# Gripping the loops of an intradiol ring-cleavage dioxygenase

How do you hold a surface made almost entirely of loops? This site on a bacterial intradiol ring-cleavage dioxygenase mixes exposed backbone and greasy rings with charges of both signs, and our 76-residue minibinder has to accommodate them all.

Here is the target: MREPALAQAPLAATPECHDGDTATVRQTEGPFFKPSSPERAELIEPGMAGQPIELVGFVLARACRPVANALVDLWQADANGDYDNSGFRLRGHVRADTEGRYRFRTVVPGAYEGRTRHFHVKVAPPAGRLLTTQLYFPGEPKNARDGLFRKELLIRTAKNEGWLAGRFDFVLDMR

And our starting binder: MKKEYNRDKGGELLTEEELRIYAGEYLRNYLKKNGKKLTSKVKKKFKKFFKKNLESVTVKNAEEFAKKFAKIEFGI

The predicted pose of the binder on its target:
Amino acid sequence: MREPALAQAPLAATPECHDGDTATVRQTEGPFFKPSSPERAELIEPGMAGQPIELVGFVLARACRPVANALVDLWQADANGDYDNSGFRLRGHVRADTEGRYRFRTVVPGAYEGRTRHFHVKVAPPAGRLLTTQLYFPGEPKNARDGLFRKELLIRTAKNEGWLAGRFDFVLDMR
Amino acid sequence: MKKEYNRDKGGELLTEEELRIYAGEYLRNYLKKNGKKLTSKVKKKFKKFFKKNLESVTVKNAEEFAKKFAKIEFGI
């Protein structure tokens, strides 16, 4: 299988991150977080249903300073809107690199009753406060009907040869 | 205080709407396990049930609360 042609080389510093930029909005954990997820960026398993997406971005502090080795812990429903609560399918964590970059390869989560499509994520510097939040998808009709939806938490997306390329940069409230 | 009981496991205080959605996620999972659907009619009933019982619903009891509704509505 050919790796998606997502433009990794010009994954530039966040254009929206400026001096005085706003920290990423917190959201609720929800009921289905599981601690001790596997350390892995590759969440897709053989035969798994759903639209593949490569989610990339930076973990930044205030003033757009990269947060090396930040934890990014992701969990989500599968394409049918169901969580794996007995195991760890579609759950994993990574550490951001020296420039604060993180990446996951996964599937677009299904919407379910009362919730638009979303990722759950926890983000932490190596030492410091944990951010818990959710990420949302543009163009989803259910966004308008999901009481948790925040436009500040929209992933930027683009099609890339059978994959979706997704981008979101976290700004932690730290110096 | 009642608001203190509505903190999720990460310590974030939930609004009433957030708590209802939280409990509703348990409800949806439970109904699916038991072969039932969370239709718009059932959602409206759950919303009313939640509102009538808001004083007693917490993050800690949200799953039990959802199962109580399912027992009333579907006998499961």
């Amino acid at each position: 299988m050919r790796e998606p042609a997502l433009a990794q080389a010009p994954l530039a510093a966040t254009p929206e991150c400026h001096d005085g930029d706003t920290a990423t909005v917190r959201q609720t954990e929800g009921p289905f977080f599981k601690p001790s997820s596997p350390e892995r960026a590759e969440l897709i398993e053989p035969g798994m249903a759903g639209q593949p997406i490569e989610l990339v971005g930076f973990v930044l502090a205030r003033a757009c300073r990269p947060v090396a080795n930040a934890l990014v812990d992701l969990w989500q429903a599968d394409a049918n809107g169901d969580y794996d609560n007995s195991g760890f399918r579609l759950r994993g964590h990574v550490r951001a690199d020296t420039e604060g970059r993180y990446r996951f390869r996964t599937v677009v989560p299904g919407a379910y009753e009362g919730r638009t499509r979303h990722f759950h994520v926890k983000v932490a510097p190596p030492a410091g406060r944990l951010l818990t939040t959710q990420l949302y998808f543009p163009g989803e009709p259910k966004n308008a009907r999901d009481g948790l939806f925040r436009k500040e938490l929209l992933i930027r997306t683009a099609k890339n040869e059978g994959w979706l390329a997704g981008r979101f940069d976290f700004v932690l409230d730290m110096r | 205080m009642k608001k203190e009981y509505n903190r999720d496991k990460g310590g974030e205080l939930l609004t009433e709407e957030e708590l209802r959605i939280y409990a509703g996620e348990y409800l949806r999972n439970y109904l699916k396990k038991n072969g039932k659907k969370l239709t718009s009619k059932v959602k409206k009933k759950f919303k009313k049930f939640f509102k009538k019982n808001l004083e007693s619903v917490t993050v800690k009891n949200a799953e039990e609360f959802a199962k109580k509704f399912a027992k009333i509505e579907f006998g499961i």

The structures and binding effects we discuss are model predictions, so experiments might tell a different story. Each round mutates the incumbent, the best design so far.

## The first helix and its flanking loops

In round one, the binder is changed by E17→A, E25→M and N29→K. What follows for predicted binding is severe impairment, with no reliable pose. In helix 1, E17 only grazes target G147, and N29 rests on target F32. E25 does more, lying against the target's P31, F32 and Y112, hydrogen-bonding to Y112 and pairing with R115. Losing that carboxylate may matter, but the mutations come together.

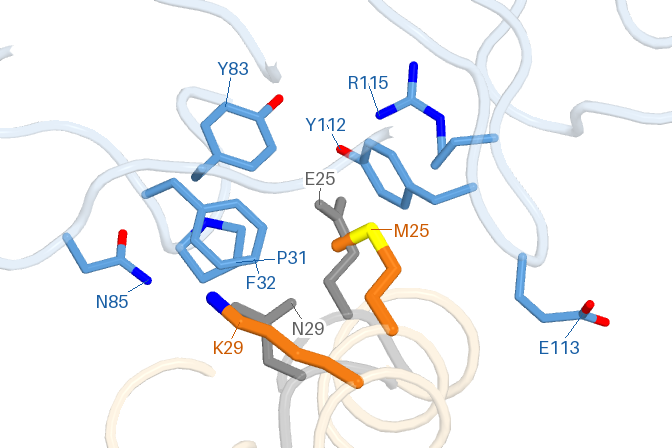
E25→M and N29→K near target P31, F32, Y112 and R115, with old side chains gray, new ones orange and target residues blue. In every panel, a dashed line is a polar contact in that particular model; only those that persist from model to model count as bonds in the text.

Round two, L38→F, brings a predicted affinity gain. Both side chains reach from a binder loop to target E113. The ring may cover it better, though the contacts show no difference. We keep F38.

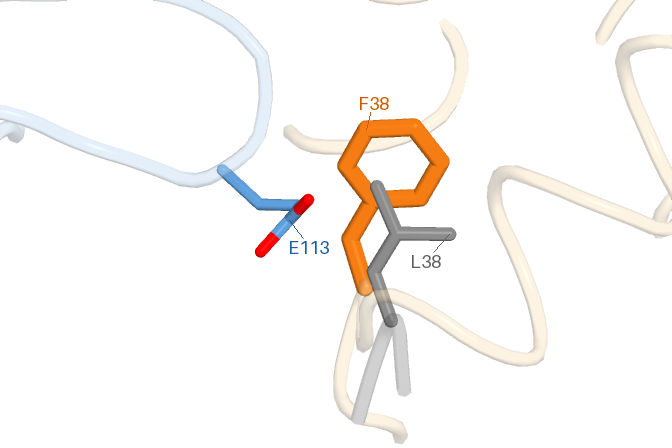
L38→F beside target E113.

In round three, introducing E12→H raises predicted affinity sharply. This loop position gives up a salt bridge to target R26, keeps touching T28 and now lies against Q27. Binder D8 also gains a hydrogen bond to target T28. Perhaps the ring seats the loop better, and H12 joins the incumbent.

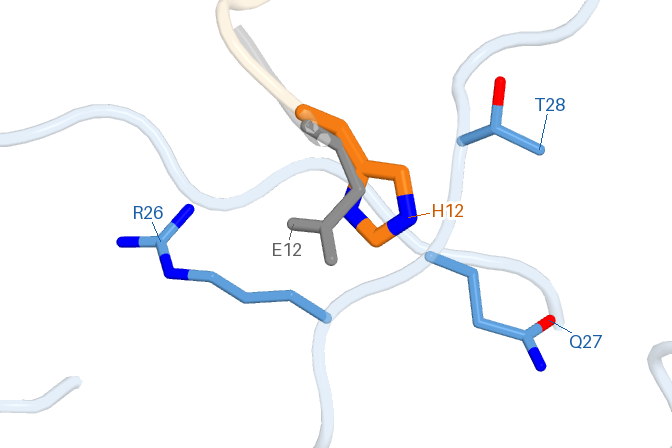
E12→H with target R26, Q27 and T28.

Round four's variant, D8→E with I21→L and E25→K, badly underperforms the incumbent in predicted binding and finds no dependable pose. It lengthens the hydrogen-bonding D8, reshapes the side chain against target G147 and L148, and puts a positive charge near target R115. Any of these could contribute.

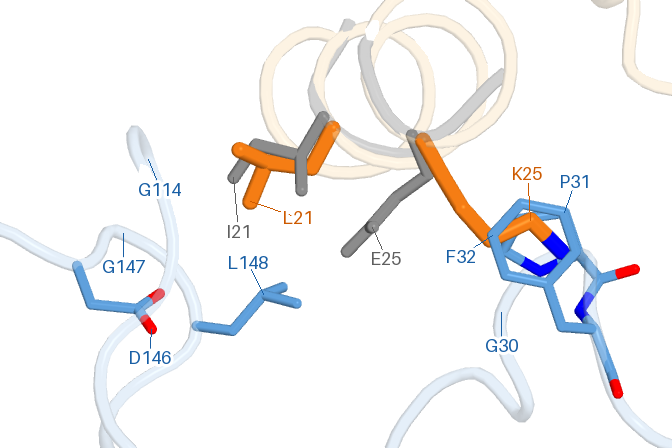
E25→K and I21→L laid onto the earlier pose, near target P31, F32, G147 and L148.

## The helix face over the target's rings

Round five changes the binder by Y26→Q, and the predicted result is heavy impairment. Tyrosine covers target P31 and F32, whereas glutamine makes no lasting contact. Even the binder's D8 and H12 lose contacts. A polar amide seems a poor partner for this greasy patch.

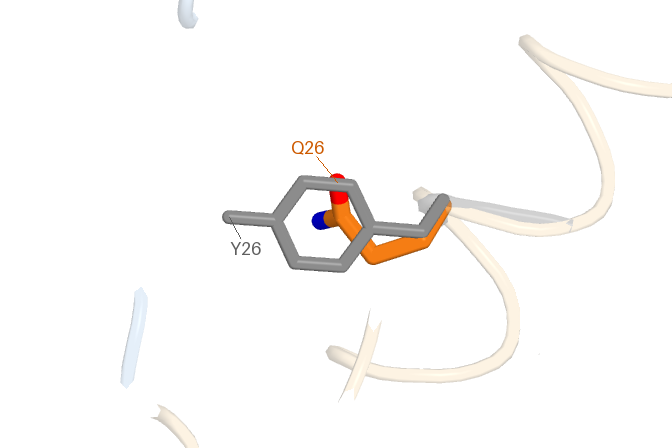
Y26→Q, with the old binder laid onto the new pose.

Round six combines E25→T, R28→I and S40→K, for a large predicted affinity loss. T25 still touches target P31 and F32 but loses Y112 and R115. I28 rests on target E113, abandoning arginine's hydrogen bond to the G81 backbone and salt bridge to D82. K40, in helix 2, has no stable partner. The missing polar links are plausible culprits.

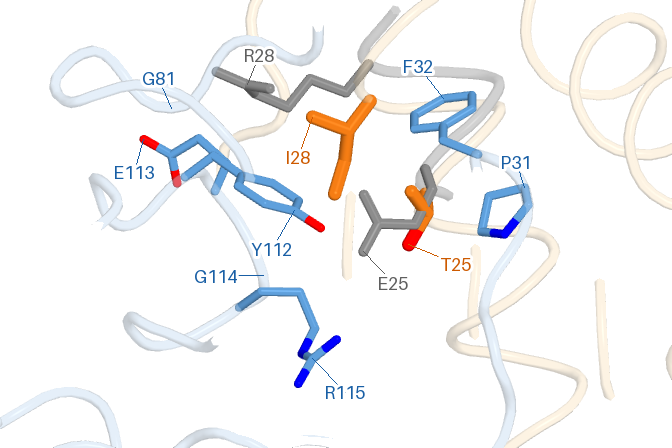
E25→T and R28→I among target P31, F32, G81, Y112, E113 and R115.

Introducing E25→D in round seven keeps predicted affinity about level. The shorter acid loses the salt bridge to target R115 but preserves the ring packing and the Y112 hydrogen bond, while binder I21 picks up R115. That salt bridge looks dispensable. The incumbent retains E25.

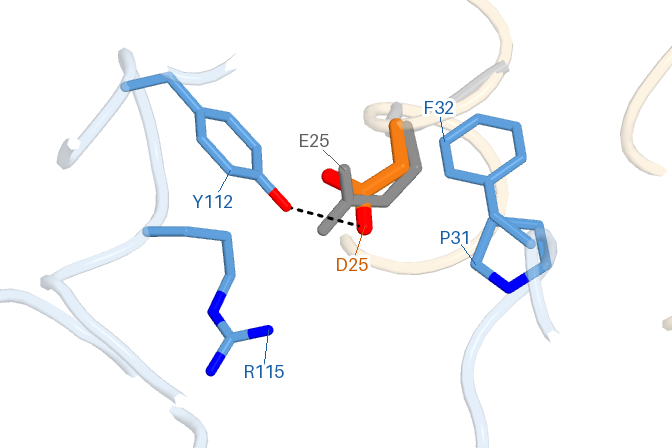
E25→D with target P31, F32, Y112 and R115.

Round eight's E25→R variant falls far below the incumbent in modelled binding, and no pose is convincing. This time position 25 changes alone. A long cation replaces an acid beside target R115, so repulsion and crowding are likely explanations.

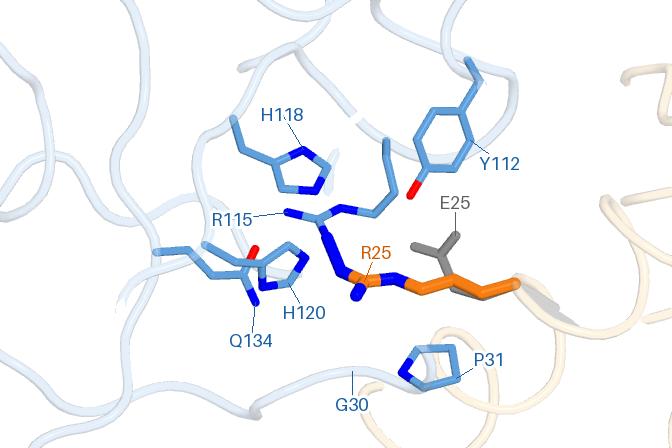
E25→R near target P31, Y112, R115, H118 and H120.

With Y22→L in round nine, predicted binding is impaired. Leucine still meets target G30 and P31, but binder Y26 slips off target F32. A flat ring may seat the helix better against glycine and proline.

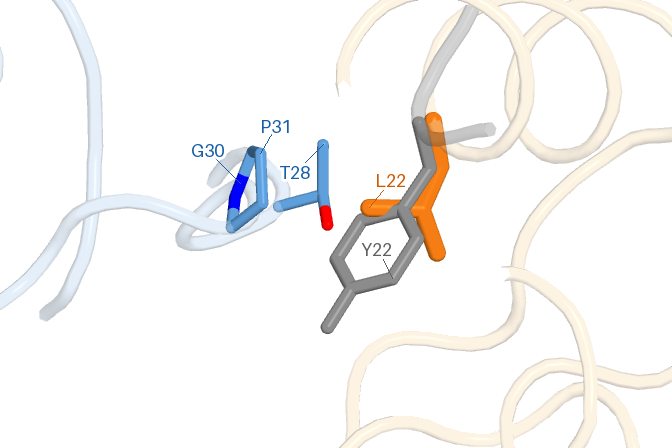
Y22→L beside target T28, G30 and P31.

Round ten brings I21→V, R28→S and F38→Y, and a steep predicted affinity loss. V21 keeps target L148 but loses G147. S28 lets go of target G81 and D82, and Y38 still lies on E113. Shortening two helix side chains may loosen the fit, though we cannot apportion blame.

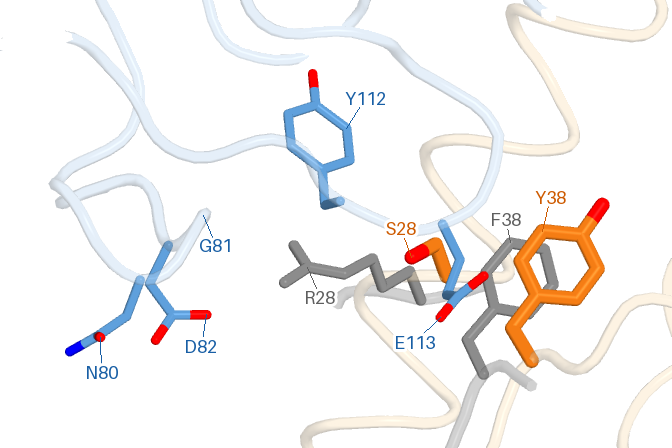
R28→S and F38→Y near target G81, D82, Y112 and E113.

## The second helix and the rim of the site

In round eleven, introducing K43→P lowers predicted affinity. Proline still touches target E113 but cannot form lysine's salt bridge. It also lacks the backbone NH that helices rely on, so the cost may be structural.

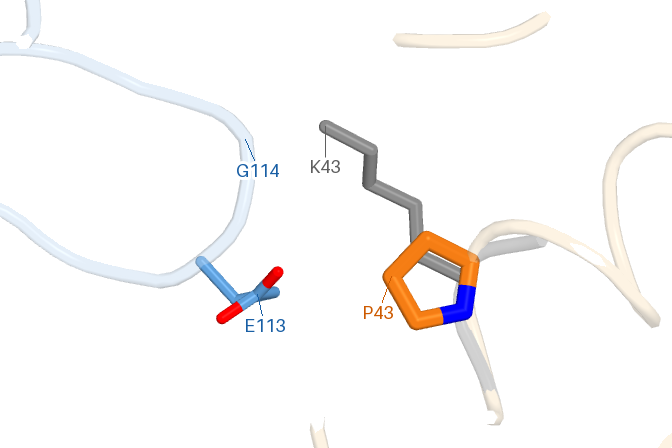
K43→P beside target E113 and G114.

Round twelve's variant, Y26→I with T39→Y and K43→D, parallels the incumbent in predicted binding. I26 holds target P31 without F32, Y39 merely brushes target E113 as threonine did, and D43 sets acid against acid there. Binder D8 loses its bond to target T28, while binder L14, E18 and I21 gain packing that may compensate. This suggests that position 26 can accept another hydrophobe, and that proline's problem goes beyond charge. We carry none forward.

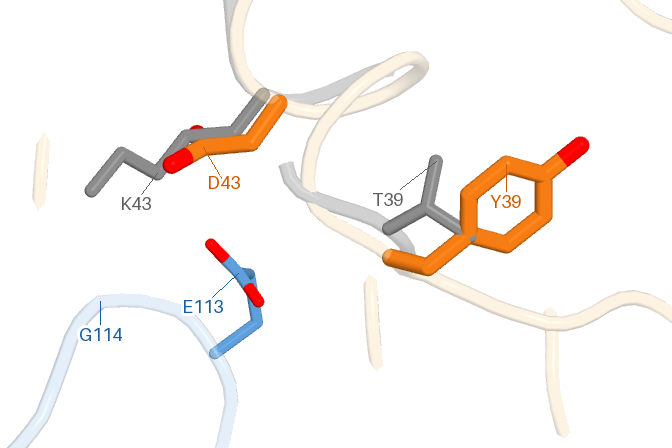
K43→D and T39→Y near target E113 and G114.

## The N-terminal loop and the polar contacts

Round thirteen changes the binder by D8→S, and predicted binding suffers greatly, leaving no trustworthy pose. Aspartate hydrogen-bonds to target T28 and the backbone of E29, despite E29's like charge. Serine's small hydroxyl probably cannot reproduce that arrangement.

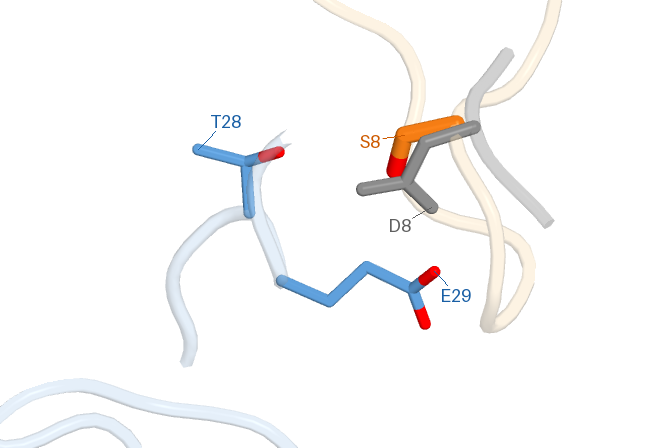
D8→S laid onto the earlier pose, beside target T28 and E29.

Round fourteen combines E25→D, R28→H and S40→K, for a predicted affinity gain. D25 keeps its hydrogen bond to target Y112. H28 gives up the salt bridge to target D82 but preserves the G81 backbone bond and Y112 packing. K40 now rests on target E113, despite nearby R145. Binder K32 gains a bond to the target's N80 backbone, while binder K43 loses its salt bridge and gains target G114. Since D25 alone is neutral and K40 also appears in a losing variant, we credit the combination and keep all three.

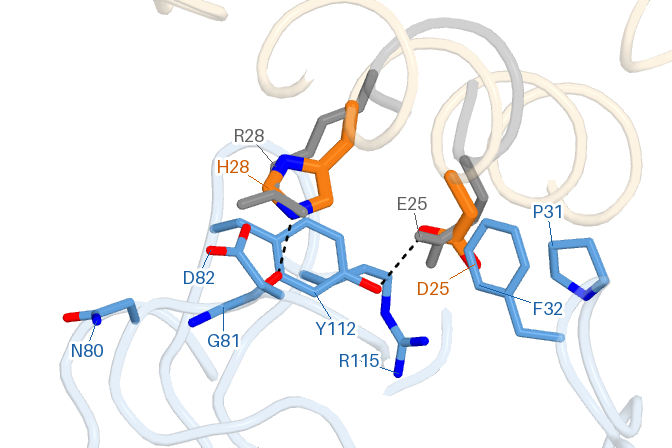
E25→D and R28→H among target P31, F32, N80, G81, D82 and Y112.

Introducing D8→T in round fifteen lowers predicted affinity. Threonine only skims target T28, and the hydrogen bonds to T28 and E29 disappear. As with serine, a hydroxyl seems no substitute for the carboxylate.

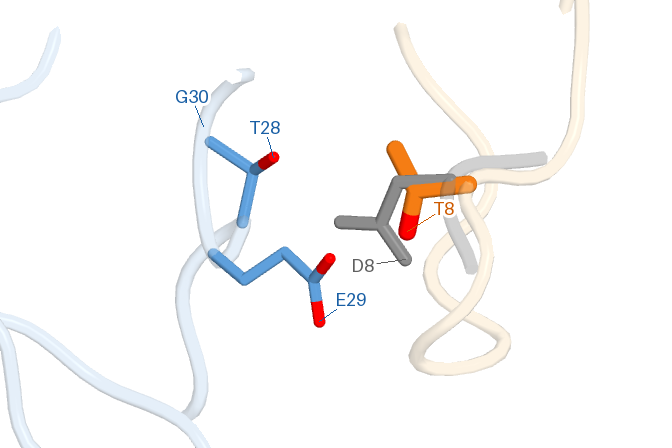
D8→T with target T28, E29 and G30.

Round sixteen's K9→P variant matches the incumbent in predicted binding. Lysine hardly reaches target E29, while proline settles against it, and binder D8 adds packing on target T28. These contacts bring no clear benefit, so K9 stays.

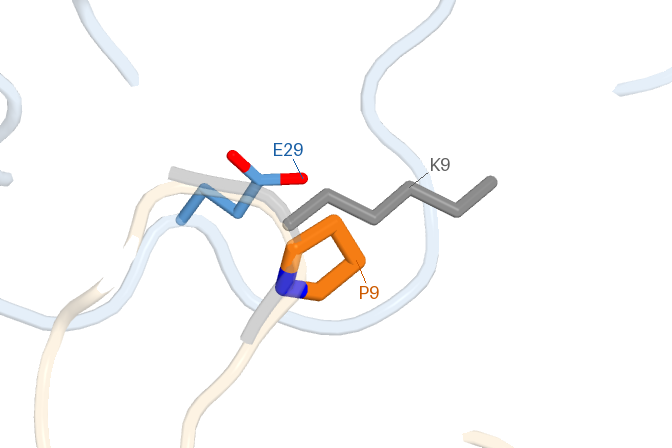
K9→P beside target E29.

## The whole interface

Our best design comes from round fourteen and carries E12→H, E25→D, R28→H, L38→F and S40→K. It is predicted to bind far better than the start, with a confidently modelled interface.

Its sequence is: MKKEYNRDKGGHLLTEEELRIYAGDYLHNYLKKNGKKFTKKVKKKFKKFFKKNLESVTVKNAEEFAKKFAKIEFGI

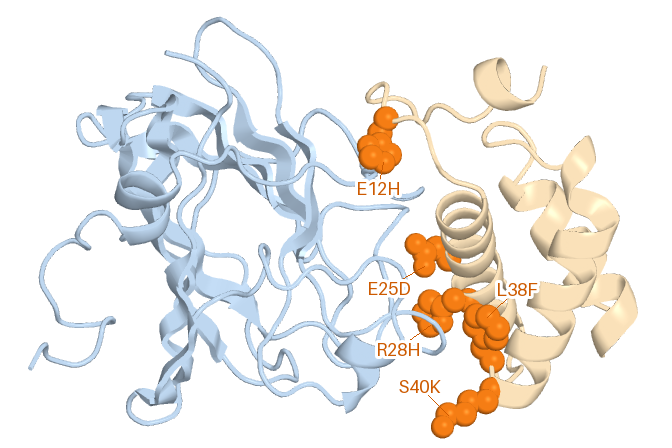
The final complex, with the target pale blue, the binder pale orange and side chains that differ from the start as orange spheres.

So what does this target want? In the binder's N-terminal loop, the predictions favor aspartate at 8, bonding to target T28 and the E29 backbone, and histidine at 12 against target Q27 and T28.

Along helix 1, they favor tyrosine at 22 and a hydrophobic side chain at 26, over the target's G30 to F32 stretch, and an acid at 25 that hydrogen-bonds to target Y112. More tentatively, keep isoleucine at 21 against target L148, and a donor such as histidine at 28 that reaches the target's G81 backbone. Farther along, phenylalanine at 38 suits target E113.

The predictions discourage a positive charge at 25, glutamine at 26, leucine at 22, small hydroxyl side chains at 8 and proline at 43. Several salt bridges appear expendable here, so give priority to close packing and well-placed hydrogen bonds.